# Designing a minibinder for a cobalamin B12-binding domain protein

The target is a cobalamin B12-binding domain-containing protein from uncultured Acetatifactor sp.

Target sequence: MQRCAVDFKFLLVAINAKYIHSNPAVYSLRACAGEKLRRHVELAEYTINQPMAEILADIYARRPDAMGFSCYIWNWRLVRELLGELPKLLPDAAVWLGGPEVSYDADVILREYPQVAGIMVGEGEATFRELLDYYVNGARAAGREGEEPVAKAGSEGEEPVAGAGSGGEEPVAGAG

Starting binder: SVEITDEVVRFINPQLGFDIVINFDALAKNQSLLRFLASFAGGGNPRKTRRAMRRFLRVVARKRRRAQ

Predicted starting complex, target first:
Amino acid sequence: MQRCAVDFKFLLVAINAKYIHSNPAVYSLRACAGEKLRRHVELAEYTINQPMAEILADIYARRPDAMGFSCYIWNWRLVRELLGELPKLLPDAAVWLGGPEVSYDADVILREYPQVAGIMVGEGEATFRELLDYYVNGARAAGREGEEPVAKAGSEGEEPVAGAGSGGEEPVAGAG
Amino acid sequence: SVEITDEVVRFINPQLGFDIVINFDALAKNQSLLRFLASFAGGGNPRKTRRAMRRFLRVVARKRRRAQ
């Protein structure tokens, strides 16, 4: 589906434990996005008590262009289940992960869940703002060509470097 | 700075000290995302951004040759 900068929606998803009434991380992420970008951020809060199908249906009804999950030990199993189903329902939506449960093992998690677009490691407010700006403004600026495979379009001029090209590591022109 | 494997790429913003970790193949399919992440890792410095891009593209070419 389209990633038009004017209508772009980034859904921040919190799935709280039964006795936790809110997740301050997603509110902080939206607040720190700034006035220009905040309108592109929607918050969705669920609890681990809710059936996965109910959460999935609600996310689908919101029609996000991208979504980010705040991952903690109490919700990680449910998030993993959602990751299995979301590509089937929202194949064009980018899925991002953040939070302590995914930060230590980010490399391992991305190998296990290739449907995940990326993981934000560390305190994410500045990182999220830059990512959101990319989706809202940067993808639009490059939108005519933004969805092209890098290997097909990405032949770059190379620096004159002695010893370059050993082993046939050419720019992607020959591979594409 | 950028740390690259065949499966995963880690973009580290030196000024913020935070990382974005992304699937290699997903990044190889999206040129505009690559430009963003390279700029993120370069901290806005055009020379560092171009270096990050070139490093990633070199690995793409290597992977494609190994797949033949």

All structures and binding outcomes here are computed rather than measured.

## 1. Methionine in place of Arg64

How is methionine in place of Arg64 expected to affect the starting design's binding? It is likely greatly impaired. Arg64, in the binder's third helix, rests against the target's Ala151. Methionine keeps a long side chain but drops the charge, and the variant has no reliable predicted position on the target.

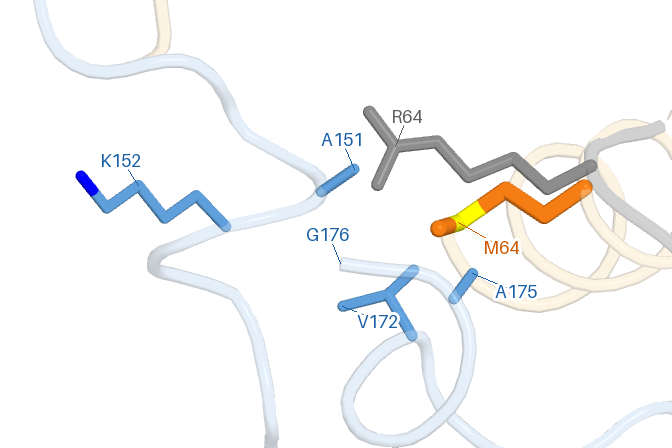
Methionine (orange) in place of Arg64 (gray), overlaid on the earlier pose, with target residues including Ala151 and Lys152 in blue. In every panel, a dashed line is a polar contact in that particular model; only those that persist from model to model count as bonds in the text.

## 2. Aspartate in place of Asn30

What's the likely effect of aspartate in place of Asn30? Likely a loss in binding. This binder loop residue only grazes the target's Tyr134, Glu147 and Val150, and with aspartate the docking becomes uncertain. A negative charge near Glu147 may be unwelcome.

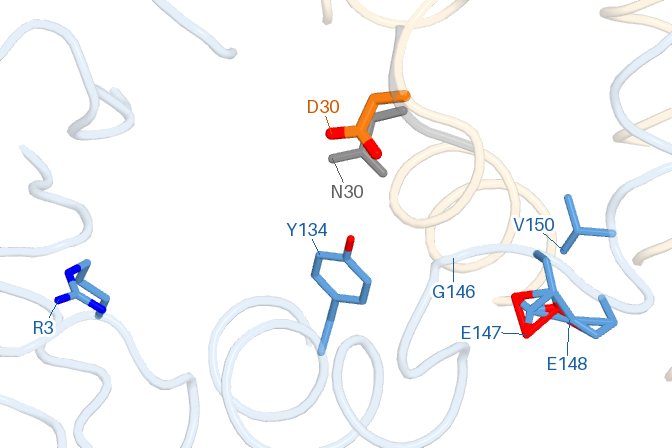
Aspartate in place of Asn30, with the target's Tyr134, Glu147, Glu148 and Val150.

## 3. Leucine in place of Asp19

Would leucine in place of Asp19 make binding worse or better? Far worse, by prediction. Asp19, in the binder's third strand, lies against the target's Val121, and their backbones share a hydrogen bond. Leucine could in principle keep that bond, yet no convincing complex emerges, suggesting that the side chain matters too.

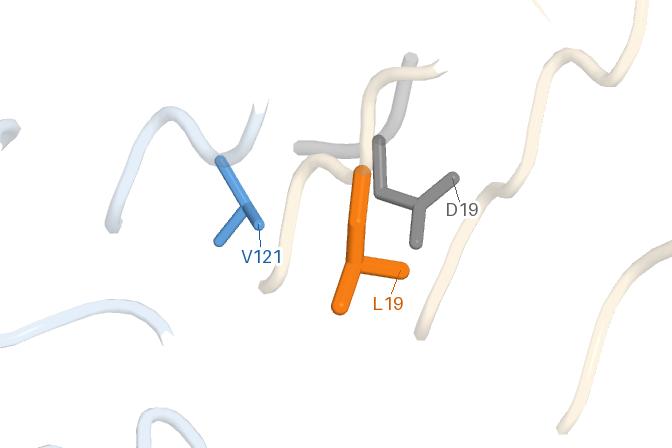
Leucine in place of Asp19, with the target's Val121.

## 4. Valine in place of Arg65

Would valine in place of Arg65 be an upgrade for binding? No, a predicted downgrade. Arg65, in the binder's third helix, has no lasting target contact, so lost contacts don't explain the variant's uncertain placement. Valine removes a charge and is a poor helix former, and either could contribute.

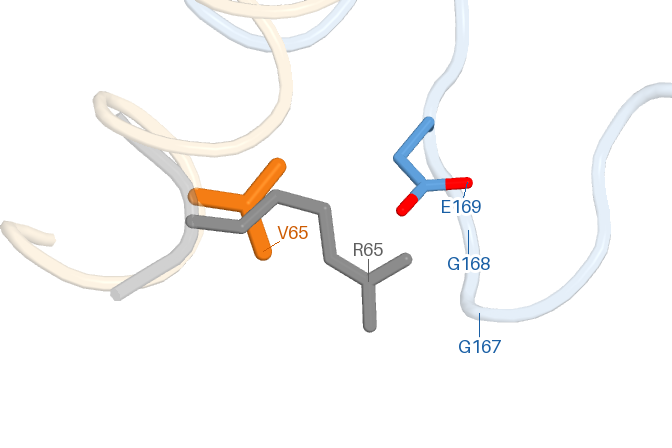
Valine in place of Arg65, overlaid on the earlier pose, with the target's Gly167, Gly168 and Glu169.

## 5. Isoleucine in place of Phe40

How should binding with isoleucine in place of Phe40 compare with the best design so far? It is likely much improved, and the replacement carries forward. Phe40, in the binder's second helix, sits against the target's Thr127, whereas isoleucine meets Glu130 on the same target helix.

The binder resettles. Its Phe18 leaves the target's Gly122 and Glu123 for Glu130, its Asp19 gains a backbone hydrogen bond with Thr127, and its Ile20 reaches Met120, while its Gln31 eases off Val150. The smaller hydrophobic side chain may let the binder's third strand seat more snugly.

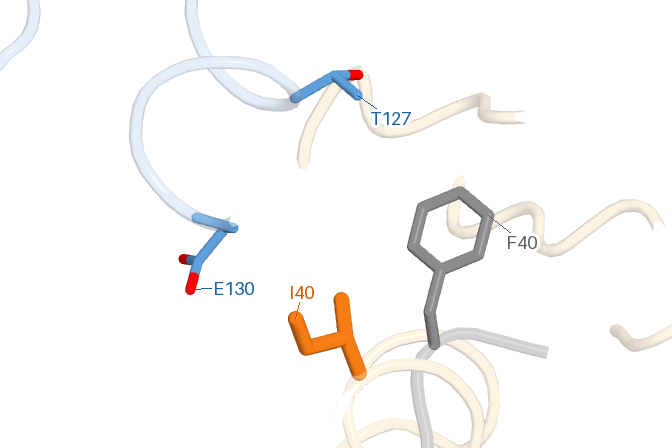
Isoleucine in place of Phe40, with the target's Thr127 and Glu130.

## 6. Tyrosine in place of Asp19

What is tyrosine in place of Asp19 likely to do? It likely brings a large loss in binding. The binder's Asp19 now makes backbone hydrogen bonds with the target's Val121 and Thr127. With tyrosine, no dependable arrangement is found, perhaps because this spot needs something small or negatively charged.

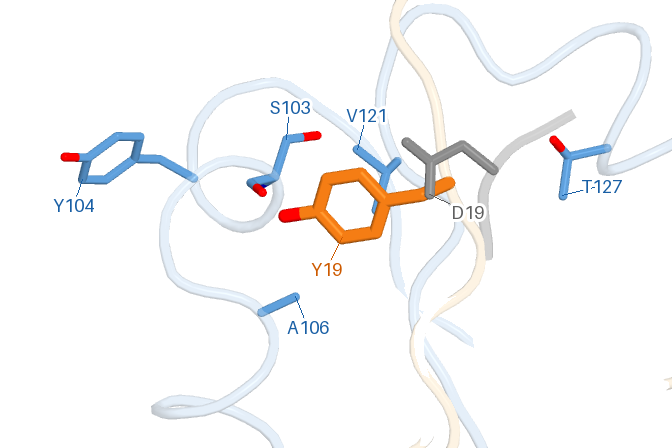
Tyrosine in place of Asp19, overlaid on the earlier pose, with the target's Tyr104, Val121 and Thr127.

## 7. Aspartate in place of Ser32

Would aspartate in place of Ser32 help or hurt binding? Neither, the prediction says. Ser32, in the binder's second helix, hydrogen-bonds to the target's Tyr134. With aspartate the binder moves and this residue only brushes Tyr134 and Ala142, so that bond appears dispensable. Serine stays.

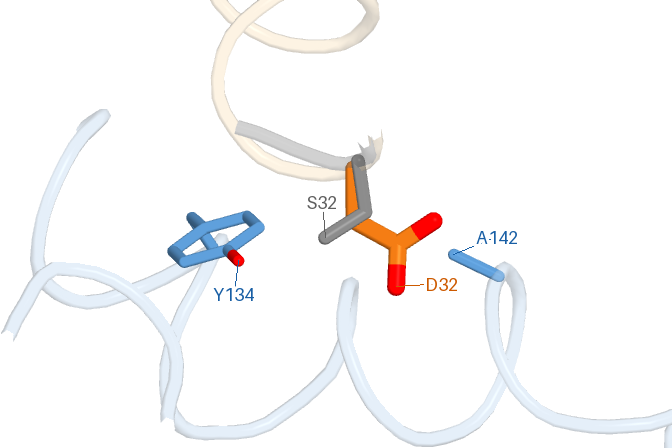
Aspartate in place of Ser32, overlaid in the new pose, with the target's Tyr134 and Ala142.

## 8. Leucine in place of Asp19, alongside Ile40

Suppose leucine goes in place of Asp19 now that the binder carries Ile40: is that an upgrade? No, a steep predicted downgrade. Aspartate's contacts with the target's Val121 and Thr127 give way to an uncertain complex. Leucine fares badly with either residue at position 40, again pointing to aspartate's size or charge.

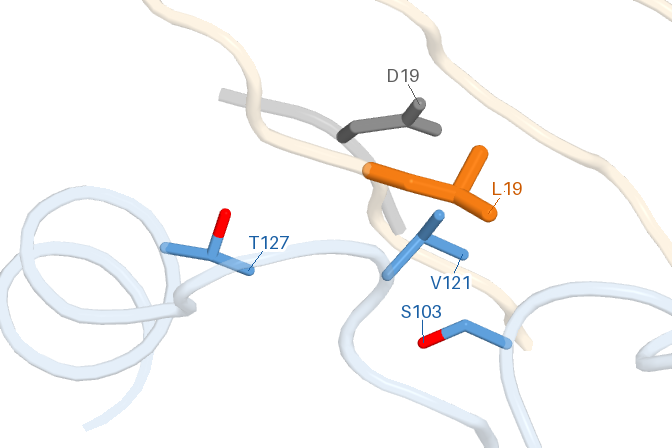
Leucine in place of Asp19, overlaid on the earlier pose, with the target's Ser103, Val121 and Thr127.

## 9. Phenylalanine in place of Asn30

What binding outcome is expected from phenylalanine in place of Asn30? Likely one comparable to the best design so far, which stands. In that design, the binder's Asn30 hydrogen-bonds to the target's Tyr134. Phenylalanine's ring cannot make this bond and finds no steady partner as the binder shifts, apparently at little cost.

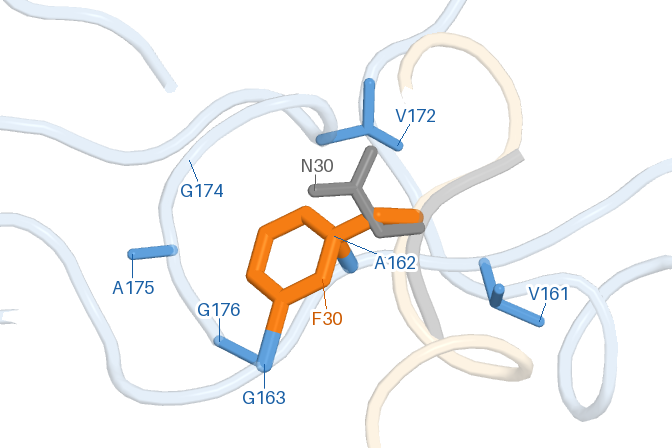
Phenylalanine in place of Asn30, overlaid in the new pose, with the target's Val161, Ala162 and Val172.

## 10. Tyrosine in place of Asn30

What's the likely effect of tyrosine in place of Asn30? Likely no real change in binding. The binder repositions, and despite its hydroxyl, the new ring doesn't take over the hydrogen bond to the target's Tyr134. The loop seems to tolerate aromatic residues without using them, and asparagine remains.

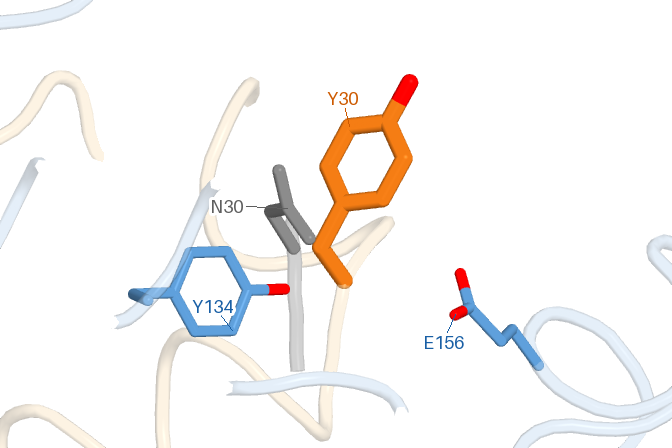
Tyrosine in place of Asn30, with the target's Tyr134 and Glu156.

## 11. Leucine in place of Val21

Would leucine in place of Val21 make a better or worse binder? Neither is predicted, so valine stays. Val21, in the binder's third strand, nestles against the target's Ala106 and Leu110. Leucine shifts the fit, trading Leu110 for Asp107 while keeping the backbone hydrogen bond to the target's Ile119. Either aliphatic side chain seems to serve.

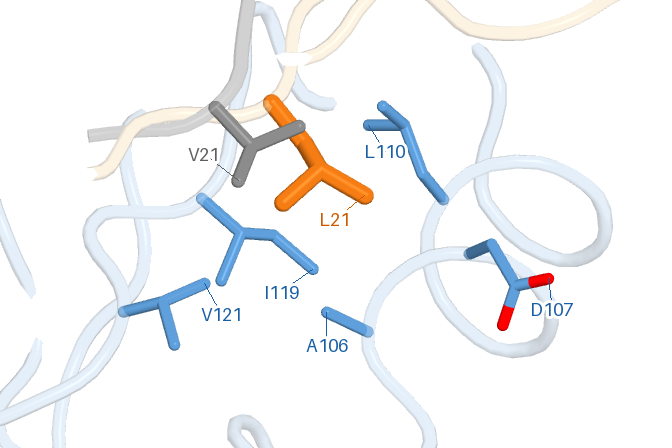
Leucine in place of Val21, with the target's Ala106, Asp107, Leu110 and Ile119.

## 12. Lysine in place of Arg65

Is lysine in place of Arg65 an upgrade? No, predicted binding is more of a wash, and arginine is kept. The binder moves, but neither residue engages the target consistently. Unlike valine, lysine preserves the positive charge and suits a helix, which may be why it is tolerated.

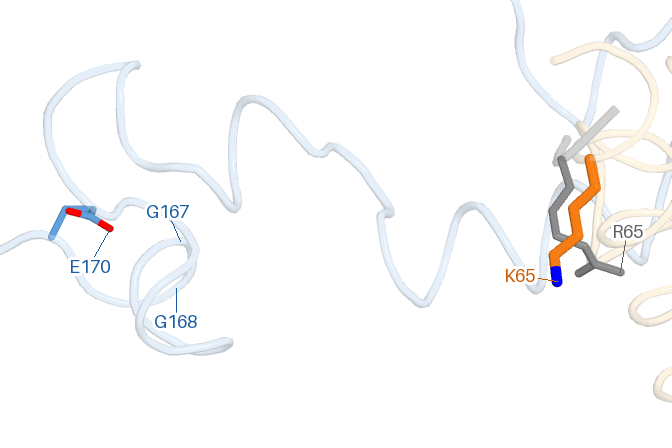
Lysine in place of Arg65, with the target's Gly167, Gly168 and Glu170.

## 13. Leucine in place of Arg64

How should leucine in place of Arg64 compare with the best design so far? Binding is likely severely impaired, with no trustworthy docking. The binder's Arg64 has no persistent target contact by now, so contacts don't explain this. Methionine and leucine both remove its charge, hinting that the charge matters.

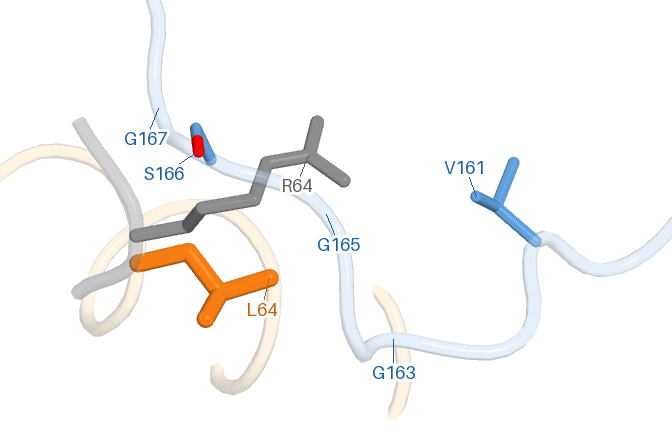
Leucine in place of Arg64, overlaid on the earlier pose, with the target's Val161, Gly163 and Ser166.

## 14. Phenylalanine in place of Ala26

What is phenylalanine in place of Ala26 likely to bring? Likely a gain in binding, and it carries forward. Ala26, in the binder's first helix, has no regular contact with the target. Phenylalanine reaches the target's Ala94, Trp96 and Ala117, and as the binder adjusts, its Leu33 also meets Trp96. The ring plausibly covers a hydrophobic patch that alanine is too short to reach.

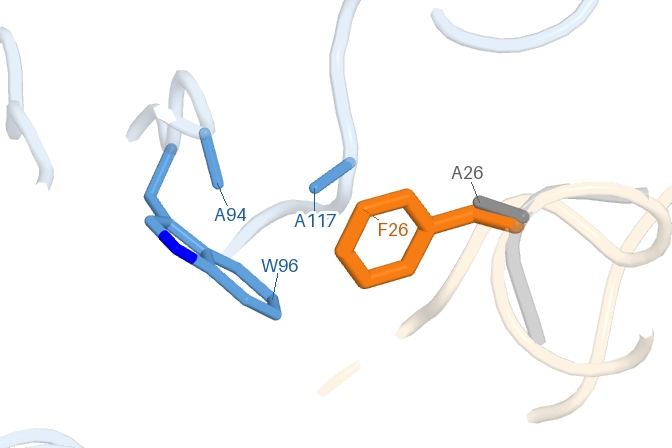
Phenylalanine in place of Ala26, overlaid in the new pose, with the target's Ala94, Trp96 and Ala117.

## 15. Threonine in place of Arg58

Would threonine in place of Arg58 strengthen or weaken binding? It is expected to do neither. The binder's placement changes, but this position in its third helix has no firm target contact with either side chain. Arginine stays.

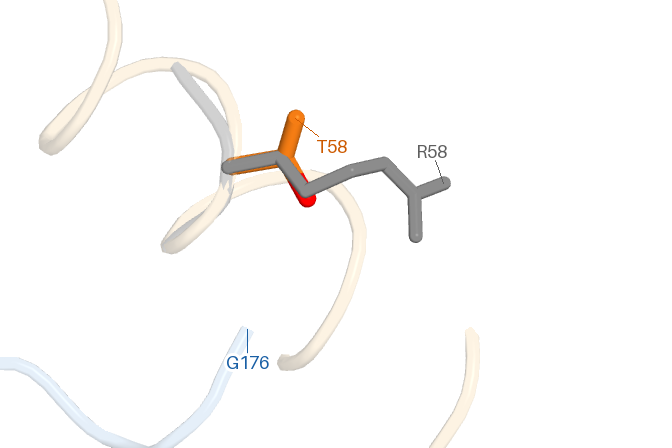
Threonine in place of Arg58, overlaid in the new pose, with the target's Gly176.

## 16. Proline in place of Gln31

Suppose proline goes in place of Gln31: would that be an upgrade? No, a predicted wash, so it isn't kept. The binder's Gln31 only skims the target's Val150, and proline loses that touch as the binder shifts. Proline often disrupts helices, but this position begins the second helix, where it is probably easier to accommodate.

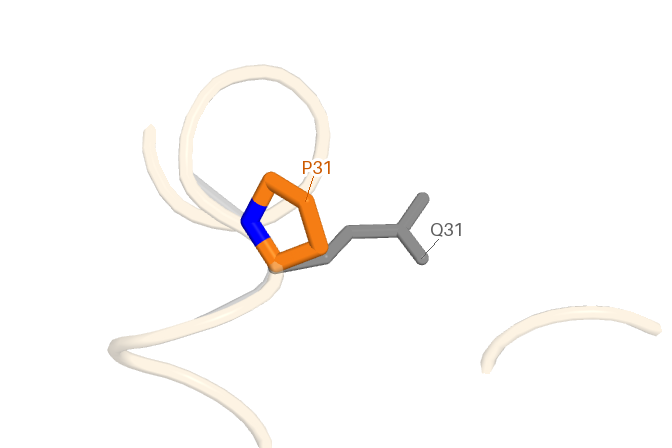
Proline in place of Gln31, overlaid in the new pose, with no target residue close enough to draw.

## 17. Leucine in place of Gln31

What is expected of leucine in place of Gln31? Binding is likely comparable to the best design so far, which keeps its glutamine. The binder resettles, and leucine, though hydrophobic, doesn't turn the glancing touch on the target's Val150 into a lasting contact.

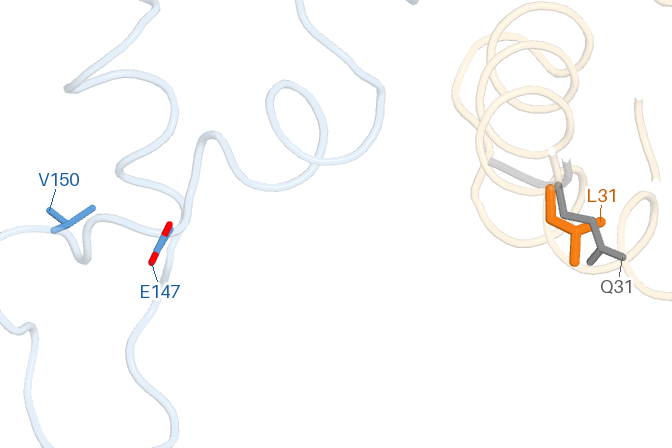
Leucine in place of Gln31, with the target's Glu147 and Val150.

## What this target wants

The best design overall carries isoleucine in place of Phe40 and phenylalanine in place of Ala26. It is predicted to bind far better than the start, with a confidently modelled interface.

Final binder: SVEITDEVVRFINPQLGFDIVINFDFLAKNQSLLRFLASIAGGGNPRKTRRAMRRFLRVVARKRRRAQ

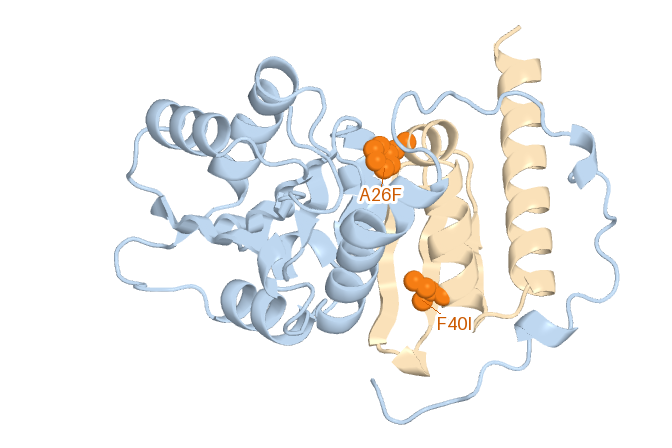
The final complex, with the target pale blue, the binder pale orange and its changed side chains, Phe26 and Ile40, as orange spheres.

The predictions favor a binder strand that pairs with the target's backbone: the binder's Asp19, Val21 and Asn23 bond to Val121, Ile119 and Ala117, respectively. Position 19 does best with aspartate among the residues tried, while position 21 accepts valine or leucine.

Around that strand, they favor well-sized hydrophobic side chains: phenylalanine at 26, joining the binder's Ile20, Ile22 and Leu33 on the target's Trp96, and the more compact isoleucine at 40, joining the binder's Phe18 and Phe36 against Glu130. The binder's Glu7 forms a salt bridge with the target's Arg111, and its Val8 leans on Asp107 and Leu110, though no variant tests either.

The predictions argue against leucine or tyrosine at 19, aspartate at 30, and hydrophobic replacements for the positive charges at 64 and 65, even though those last two positions make no steady target contact in the final design.